# Mutations in a nanobody designed against a Serratia ANR family regulator

The target is an ANR family transcriptional regulator from Serratia.

Target sequence: MSTLSDETPLDMSDALTPQARLRAVMQQAAQFERDGLFDDATLCWQRGAELSARENERHWCEARALLCQKRGLRGDDVYTR

Starting nanobody (VHH), numbered sequentially along the chain: QVQLQESGGGLVQPGGSLRLSCAASGTGFDLLFAGWYRQAPGKERELVASIFGSGTTKYAESVEGRFTISRDNVKNTLYLQMNSLKPEDTAMYYCRDKFDGSWGQGTQVTVSS

Predicted starting complex, target first:
Amino acid sequence: MSTLSDETPLDMSDALTPQARLRAVMQQAAQFERDGLFDDATLCWQRGAELSARENERHWCEARALLCQKRGLRGDDVYTR
Amino acid sequence: QVQLQESGGGLVQPGGSLRLSCAASGTGFDLLFAGWYRQAPGKERELVASIFGSGTTKYAESVEGRFTISRDNVKNTLYLQMNSLKPEDTAMYYCRDKFDGSWGQGTQVTVSS
Repeated sequence: MSTLSDETPLDMSDALTPQARLRAVMQQAAQFERDGLFDDATLCWQRGAELSARENERHWCEARALLCQKRGLRGDDVYTR
Repeated sequence: QVQLQESGGGLVQPGGSLRLSCAASGTGFDLLFAGWYRQAPGKERELVASIFGSGTTKYAESVEGRFTISRDNVKNTLYLQMNSLKPEDTAMYYCRDKFDGSWGQGTQVTVSS
């Protein structure tokens, strides 16, 4: 059974800056990894790479995405088929 | 940026069903945290259901087993199937990506005898 975490976006405040959006995406990707949701972590890190303005940030996100992808292919995902 | 337009709300009797639609334009629905939110009169907006990039879904406890979120990437459309509706489900319903900062107009769902 899945239960939602009640973490809302910044709907009552200023729109996220590009850097804040990147940070939020990276935090969510890391949470997916901690939860064992490696397919979702992969997609979230790939999105982080797309949002990165700097090459070292992009390369970091790409490296994490690849590691998570390998974990998902090994069947390490909490939602294994 | 994704622009979202909700539709499908209406008046329905308790126990009834409705299917909400959310049409997306801009970047498609391969976004990572599409979700439905609702706001009842006098209450804060709450997250009802989320669908993640892989297709994983999560639901608020109050709607678990009654509501189903889904996504059609070909049509760029997010859906919320609402079954066994109760008066407490009466609210304005909004779709949104978690990391997108804008809200649409929403679609009103009213469950009343």

Every structure and binding outcome here is a prediction from a computed model of the interface, not a measurement.

Step 1. Of the two, the starting design and its L32→M variant, neither is predicted to be the better binder. The mutation replaces a branched hydrophobic side chain in CDR1 with a more flexible one of similar size. Neither design docks reliably, so no contacts explain the tie. The starting design remains the incumbent, the best design so far.

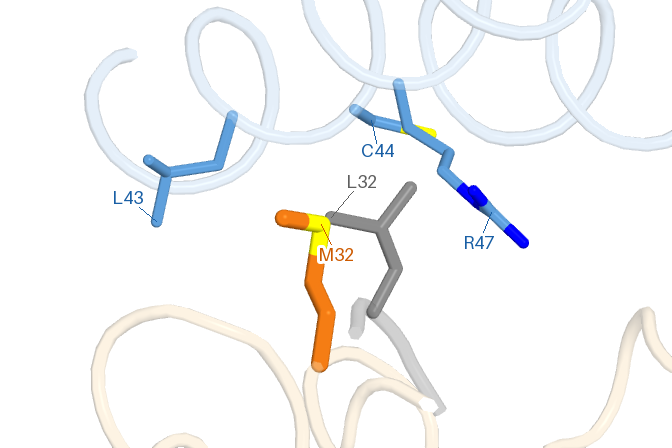
Binder mutation L32→M, with the old side chain in gray, the new one in orange, and target L43, C44 and R47 in blue. Each close-up shows one of several predicted models, with close polar atoms joined by dashes; the text goes by what most predictions agree on, which may be fewer bonds.

Step 2. Introducing L31→Y and S50→W into the binder keeps its predicted affinity about the same. The mutations add aromatic rings to CDR1 and CDR2, respectively. Such rings can bury considerable surface against a matching partner, but the binder's placement is uncertain with or without them. Neither is kept.

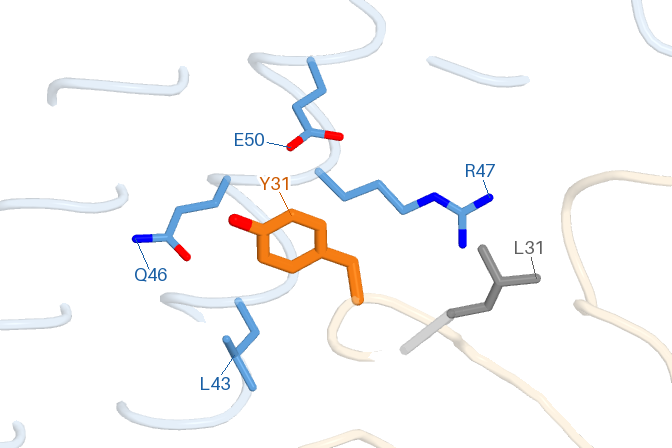
Binder mutation L31→Y, with target L43, Q46, R47 and E50.

Step 3. In the mutant carrying K58→L and R96→M, predicted binding is diminished, and the incumbent stands. Two positive side chains, in CDR2 and CDR3, become hydrophobic. The lost charge may matter, but there are no dependable contacts to show this, and the two effects cannot be separated.

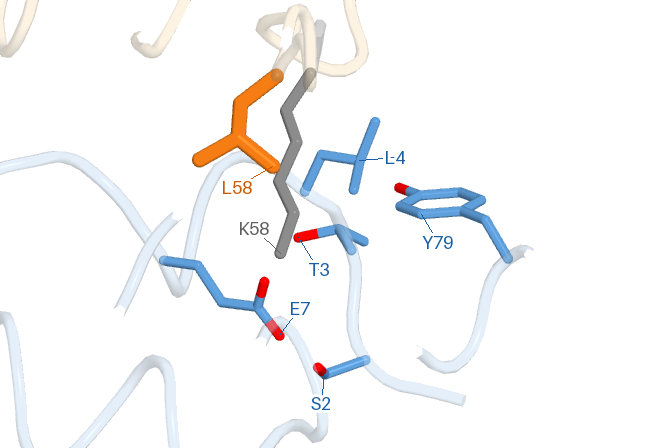
Binder mutation K58→L, with target S2, T3, L4, E7 and Y79.

Step 4. Together, T56→Y and K58→Y within the binder's CDR2 disfavor binding in the model and are discarded. A small polar residue and a flexible charged one both give way to tyrosine. Two nearby rings could crowd this stretch, although neither design has a pose firm enough to confirm it.

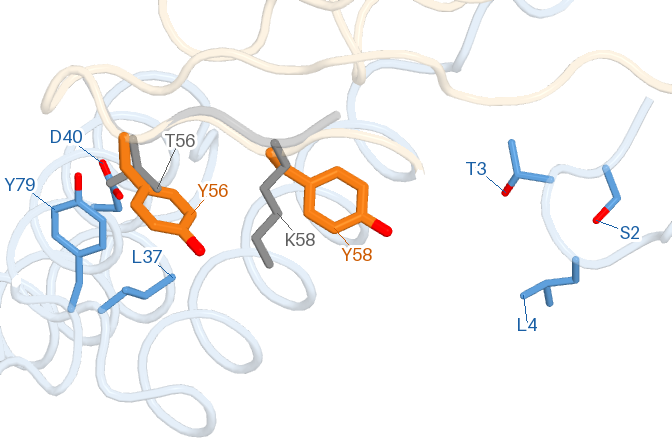
Binder mutations T56→Y and K58→Y, with target residues including L4, L37, D40 and Y79.

Step 5. For this binder, F33→Y with F99→L is predicted to hinder binding. The CDR1 ring gains a hydroxyl, while the CDR3 ring becomes a smaller aliphatic group. The interface is unresolved before and after, so either added polarity or lost aromatic surface could be responsible. Both phenylalanines stay.

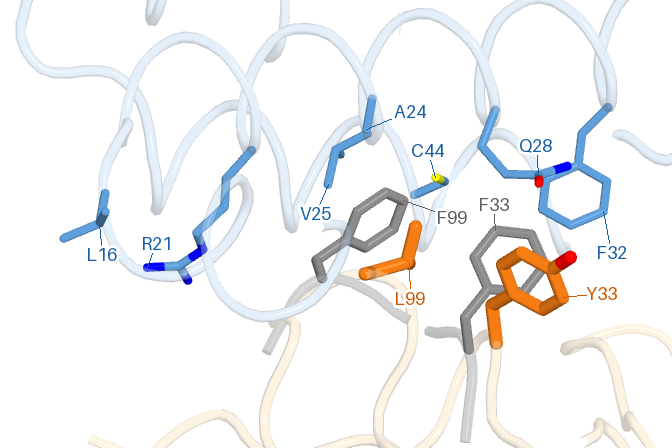
Binder mutations F33→Y and F99→L, with target residues including A24, V25, Q28 and F32.

Step 6. The pair G53→S and R96→N appears to impair modeled binding and is not retained. Serine adds a small polar side chain to CDR2, and asparagine shortens and neutralizes the CDR3 residue. With no reliable docking for either design, the loss cannot be traced to a contact or to one mutation.

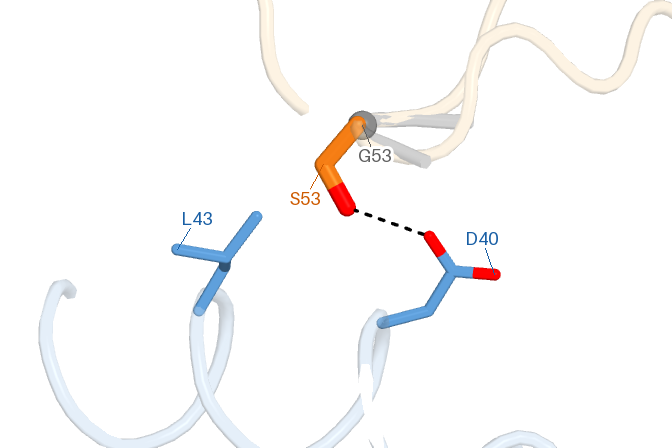
Binder mutation G53→S, with target D40 and L43.

Step 7. Between the incumbent and the K58→W variant, the better predicted binder is the incumbent. Contacts remain undefined, but this step isolates CDR2 position 58. Leucine, tyrosine and tryptophan have all appeared there in poorer designs, which suggests that lysine's charge or flexibility suits the site better than a hydrophobic group.

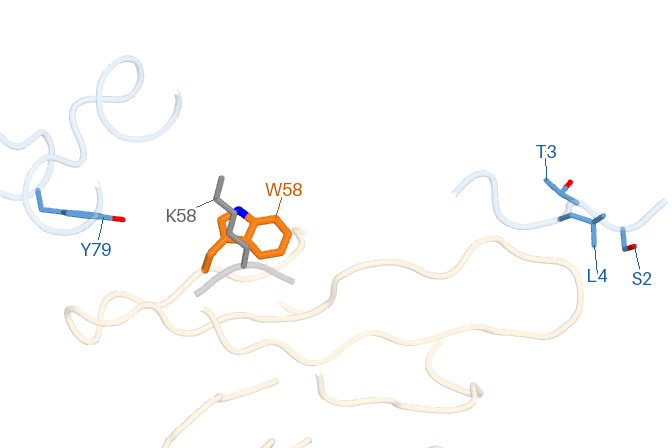
Binder mutation K58→W, with target S2, T3, L4 and Y79.

Step 8. Introducing L32→R into the binder lowers its predicted affinity, so leucine stays. Neither model settles on a binding mode that would explain the drop. Because methionine is tolerated at this CDR1 position and arginine is not, a preference for an uncharged, moderately sized side chain is a reasonable inference.

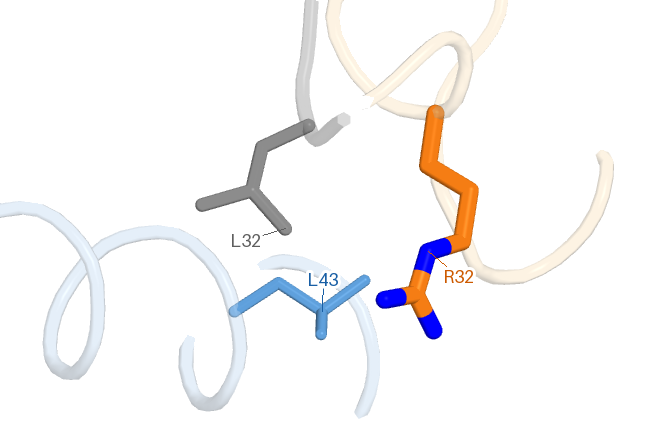
Binder mutation L32→R, with the old binder laid onto the new pose and target L43 shown.

Step 9. In the Y59→L mutant, predicted binding is preserved, and the incumbent is unchanged. The partners of the original CDR2 tyrosine cannot be assigned, and the leucine makes no consistent contact with the target. The ring and its hydroxyl therefore seem to contribute little in this background.

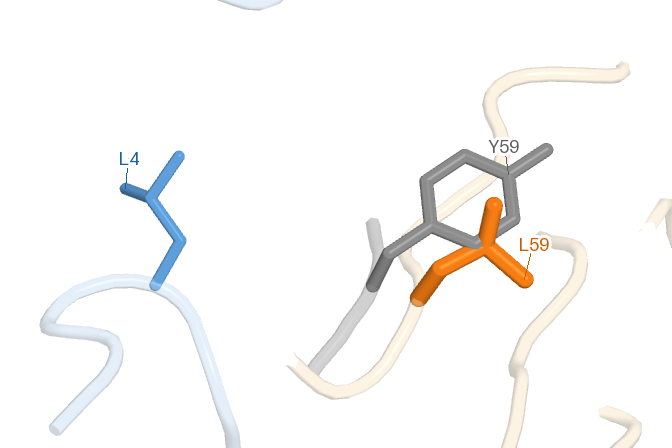
Binder mutation Y59→L, with target L4.

Step 10. S54→A within the binder's CDR2 disfavors predicted binding and is dropped. The mutation removes only a hydroxyl group, so a lost hydrogen bond is a plausible cause. Neither design is positioned securely enough on the target to identify a partner for that group.

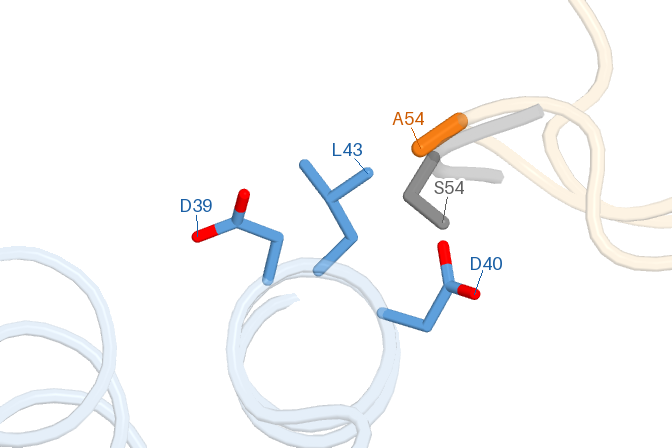
Binder mutation S54→A, with target D39, D40 and L43.

Step 11. For this binder, K98→R with F99→V hinders modeled binding, and neither is carried forward. The first CDR3 mutation conserves a positive charge, whereas the second trades a large ring for a short branched side chain. The second is the greater chemical change, but the uncertain poses cannot apportion the loss.

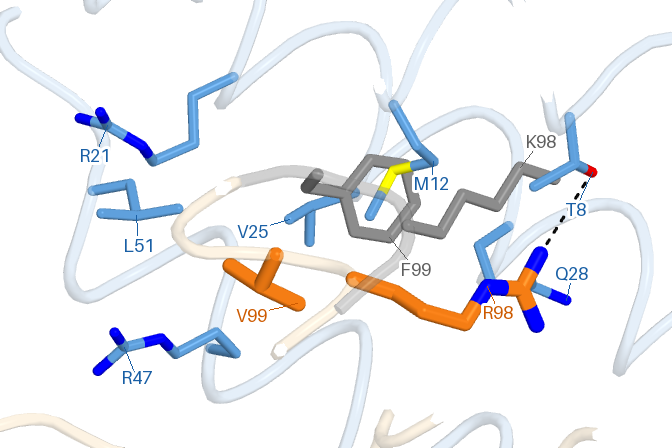
Binder mutations K98→R and F99→V, with target residues including M12, R21, V25 and Q28.

Step 12. S50→N appears to have no appreciable effect on predicted binding, and serine is retained. No trustworthy contacts are available for either residue. Tryptophan at this CDR2 position, alongside L31→Y, is also neutral, so the starting design seems fairly indifferent to side-chain size here.

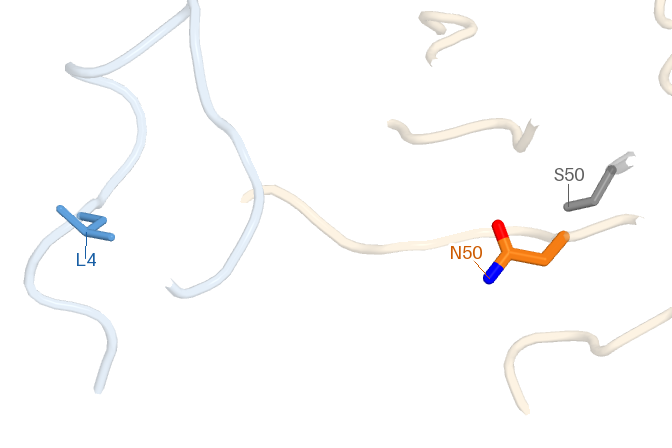
Binder mutation S50→N, with target L4.

Step 13. Of the incumbent and the variant carrying Y59→V and R96→I, the incumbent is predicted to bind better. Both mutations install branched hydrophobic residues, in CDR2 and CDR3, and neither design docks convincingly. The tolerance of leucine at binder position 59 casts suspicion on the loss of R96, as do steps 3 and 6, but none of these comparisons changes the arginine alone.

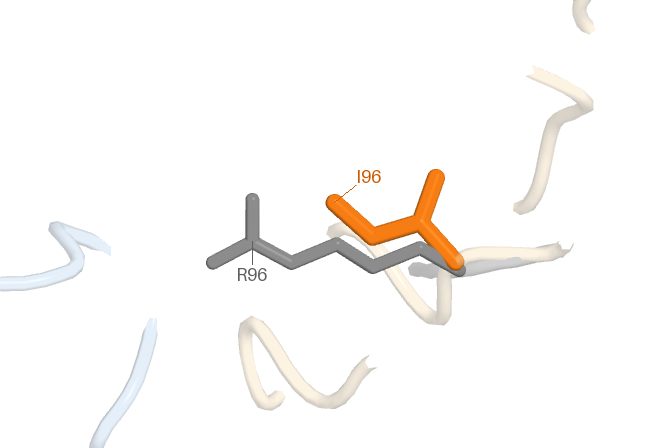
Binder mutation R96→I, with the old binder laid onto the new pose and no target residue close enough to draw.

Step 14. Introducing K98→F into the binder leaves its predicted affinity about level, and the incumbent stays. A charged CDR3 side chain becomes aromatic, with the interface still poorly defined. Tolerance of so large a change suggests that this lysine's charge is dispensable.

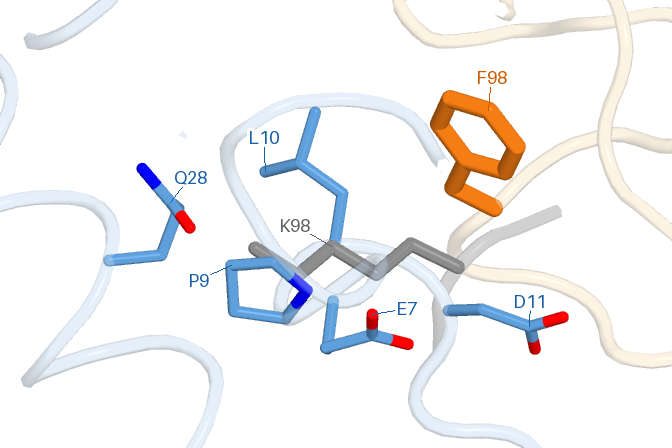
Binder mutation K98→F, with target E7, P9, L10, D11 and Q28.

Step 15. In the binder mutant carrying L32→F and F33→R, computed binding is diminished, and the pair is rejected. In effect, the CDR1 ring moves back one position and a positive charge takes its place. Extra bulk at 32 or lost aromatic character at 33 could be the cause, and the unsettled models do not distinguish them.

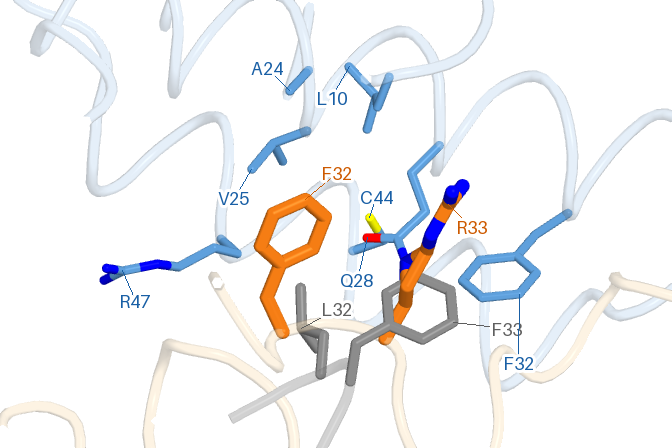
Binder mutations L32→F and F33→R, with target residues including Q28, F32, C44 and R47.

Step 16. F99→V alone appears to impair predicted binding, so phenylalanine remains. Contacts again cannot be assigned, but this mutation could by itself account for the direction of step 11. Together with the poorer leucine-containing variant of step 5, it suggests that this CDR3 position needs more surface than a small aliphatic side chain offers.

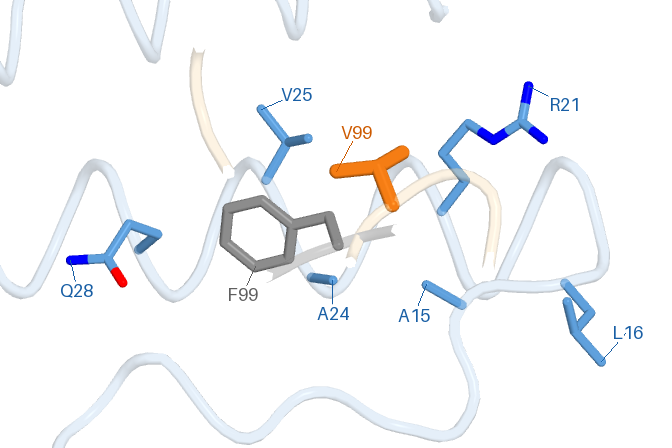
Binder mutation F99→V, with target A15, L16, R21, A24, V25 and Q28.

Step 17. For this binder, G53→P greatly helps predicted binding, and the variant becomes the incumbent. The glycine design has no dependable placement, whereas the CDR2 proline rests against target F32, D40 and L43. Its nonpolar ring suits the phenylalanine and leucine of this helical surface. Proline also restricts a backbone that glycine leaves flexible, and may hold the loop in a shape that fits. Serine, tried with R96→N in step 6, offers neither property.

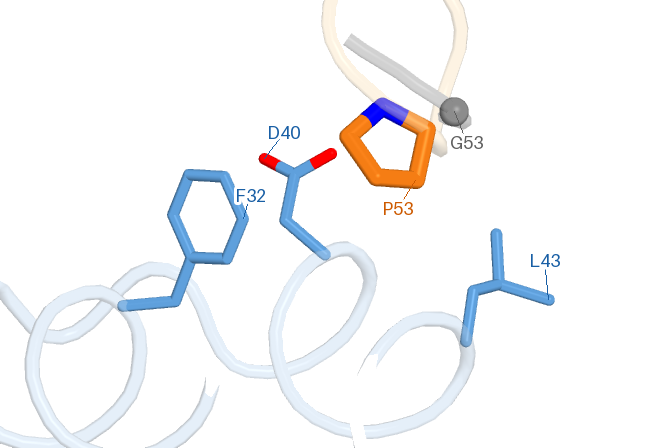
Binder mutation G53→P, with target F32, D40 and L43.

Step 18. Added to the P53 incumbent, D97→E and S102→L appear to improve predicted binding by a large margin, and both CDR3 mutations are kept. Binder D97 forms a salt bridge with target R21, while the longer E97 has no lasting target contact. Binder S102 only grazes target M12, while L102 makes a hydrophobic contact with target A15. Elsewhere, binder F33 gains packing against target Q28 and F32, and binder R96 gains a hydrogen bond to the backbone of target L10. These gains suggest an adjusted fit that outweighs the lost salt bridge, although neither mutation can be credited alone.

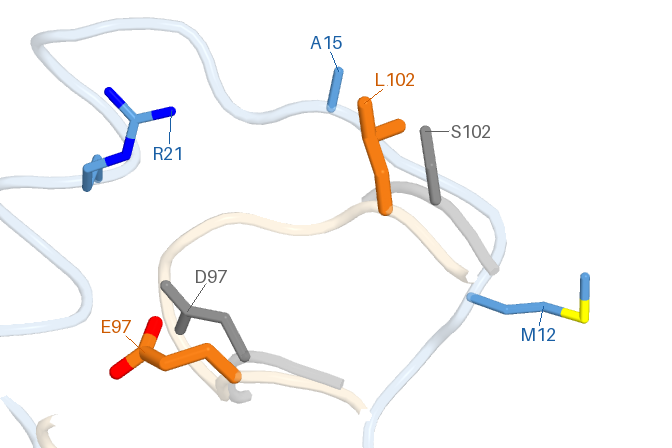
Binder mutations D97→E and S102→L, with target M12, A15 and R21.

The best design overall carries G53→P, D97→E and S102→L. It is predicted to bind far better than the starting design, and its interface is modeled with moderate confidence.

Final sequence: QVQLQESGGGLVQPGGSLRLSCAASGTGFDLLFAGWYRQAPGKERELVASIFPSGTTKYAESVEGRFTISRDNVKNTLYLQMNSLKPEDTAMYYCREKFDGLWGQGTQVTVSS

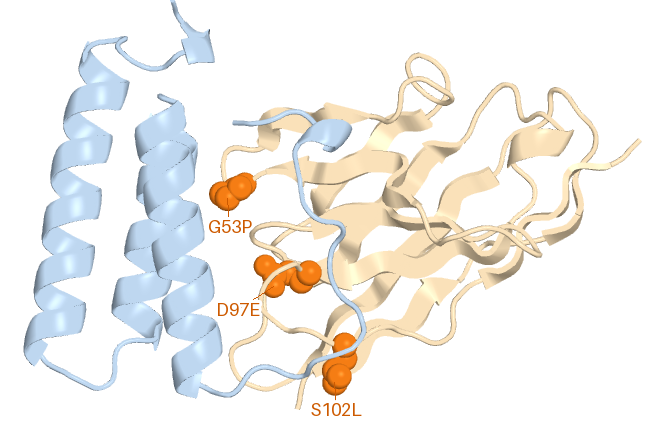
The whole final complex, with the target in pale blue, the binder in pale orange, and the side chains that differ from the start as orange spheres.

Against this target, the predictions favor a binder that covers the helical surface with rings and other nonpolar groups. In CDR2, this means a compact, rigid proline at 53 beside aromatic F52, which lies against target M1, F32 and D40. In CDR1, binder F33 covers target Q28 and F32, while an uncharged residue such as L32 lies along target R47. In CDR3, a large aromatic side chain is favored at 99, where phenylalanine spans target A24, V25, Q28 and C44, and leucine at 102 extends the nonpolar contact to target A15. Binder framework L47 and CDR2 T56 add packing against target L4 and Y79, respectively.

The predictions also favor specific polar partners around this packing. Binder S54 hydrogen-bonds to target D40 through both side chain and backbone, which may explain the cost of alanine there. Binder R96 reaches the backbone of target L10, and acidic D100 forms a salt bridge with target R21. The backbones of binder G28 and F99 hydrogen-bond to target R47 and R21, respectively.

The single mutations argue against arginine at binder position 32, removal of the hydroxyl at 54, a small side chain such as valine at 99, and tryptophan at 58, although no final contact explains that last preference. Replacing binder F33, T56 or R96 also looks unfavorable in the predictions, with less certainty because each is changed only alongside another mutation.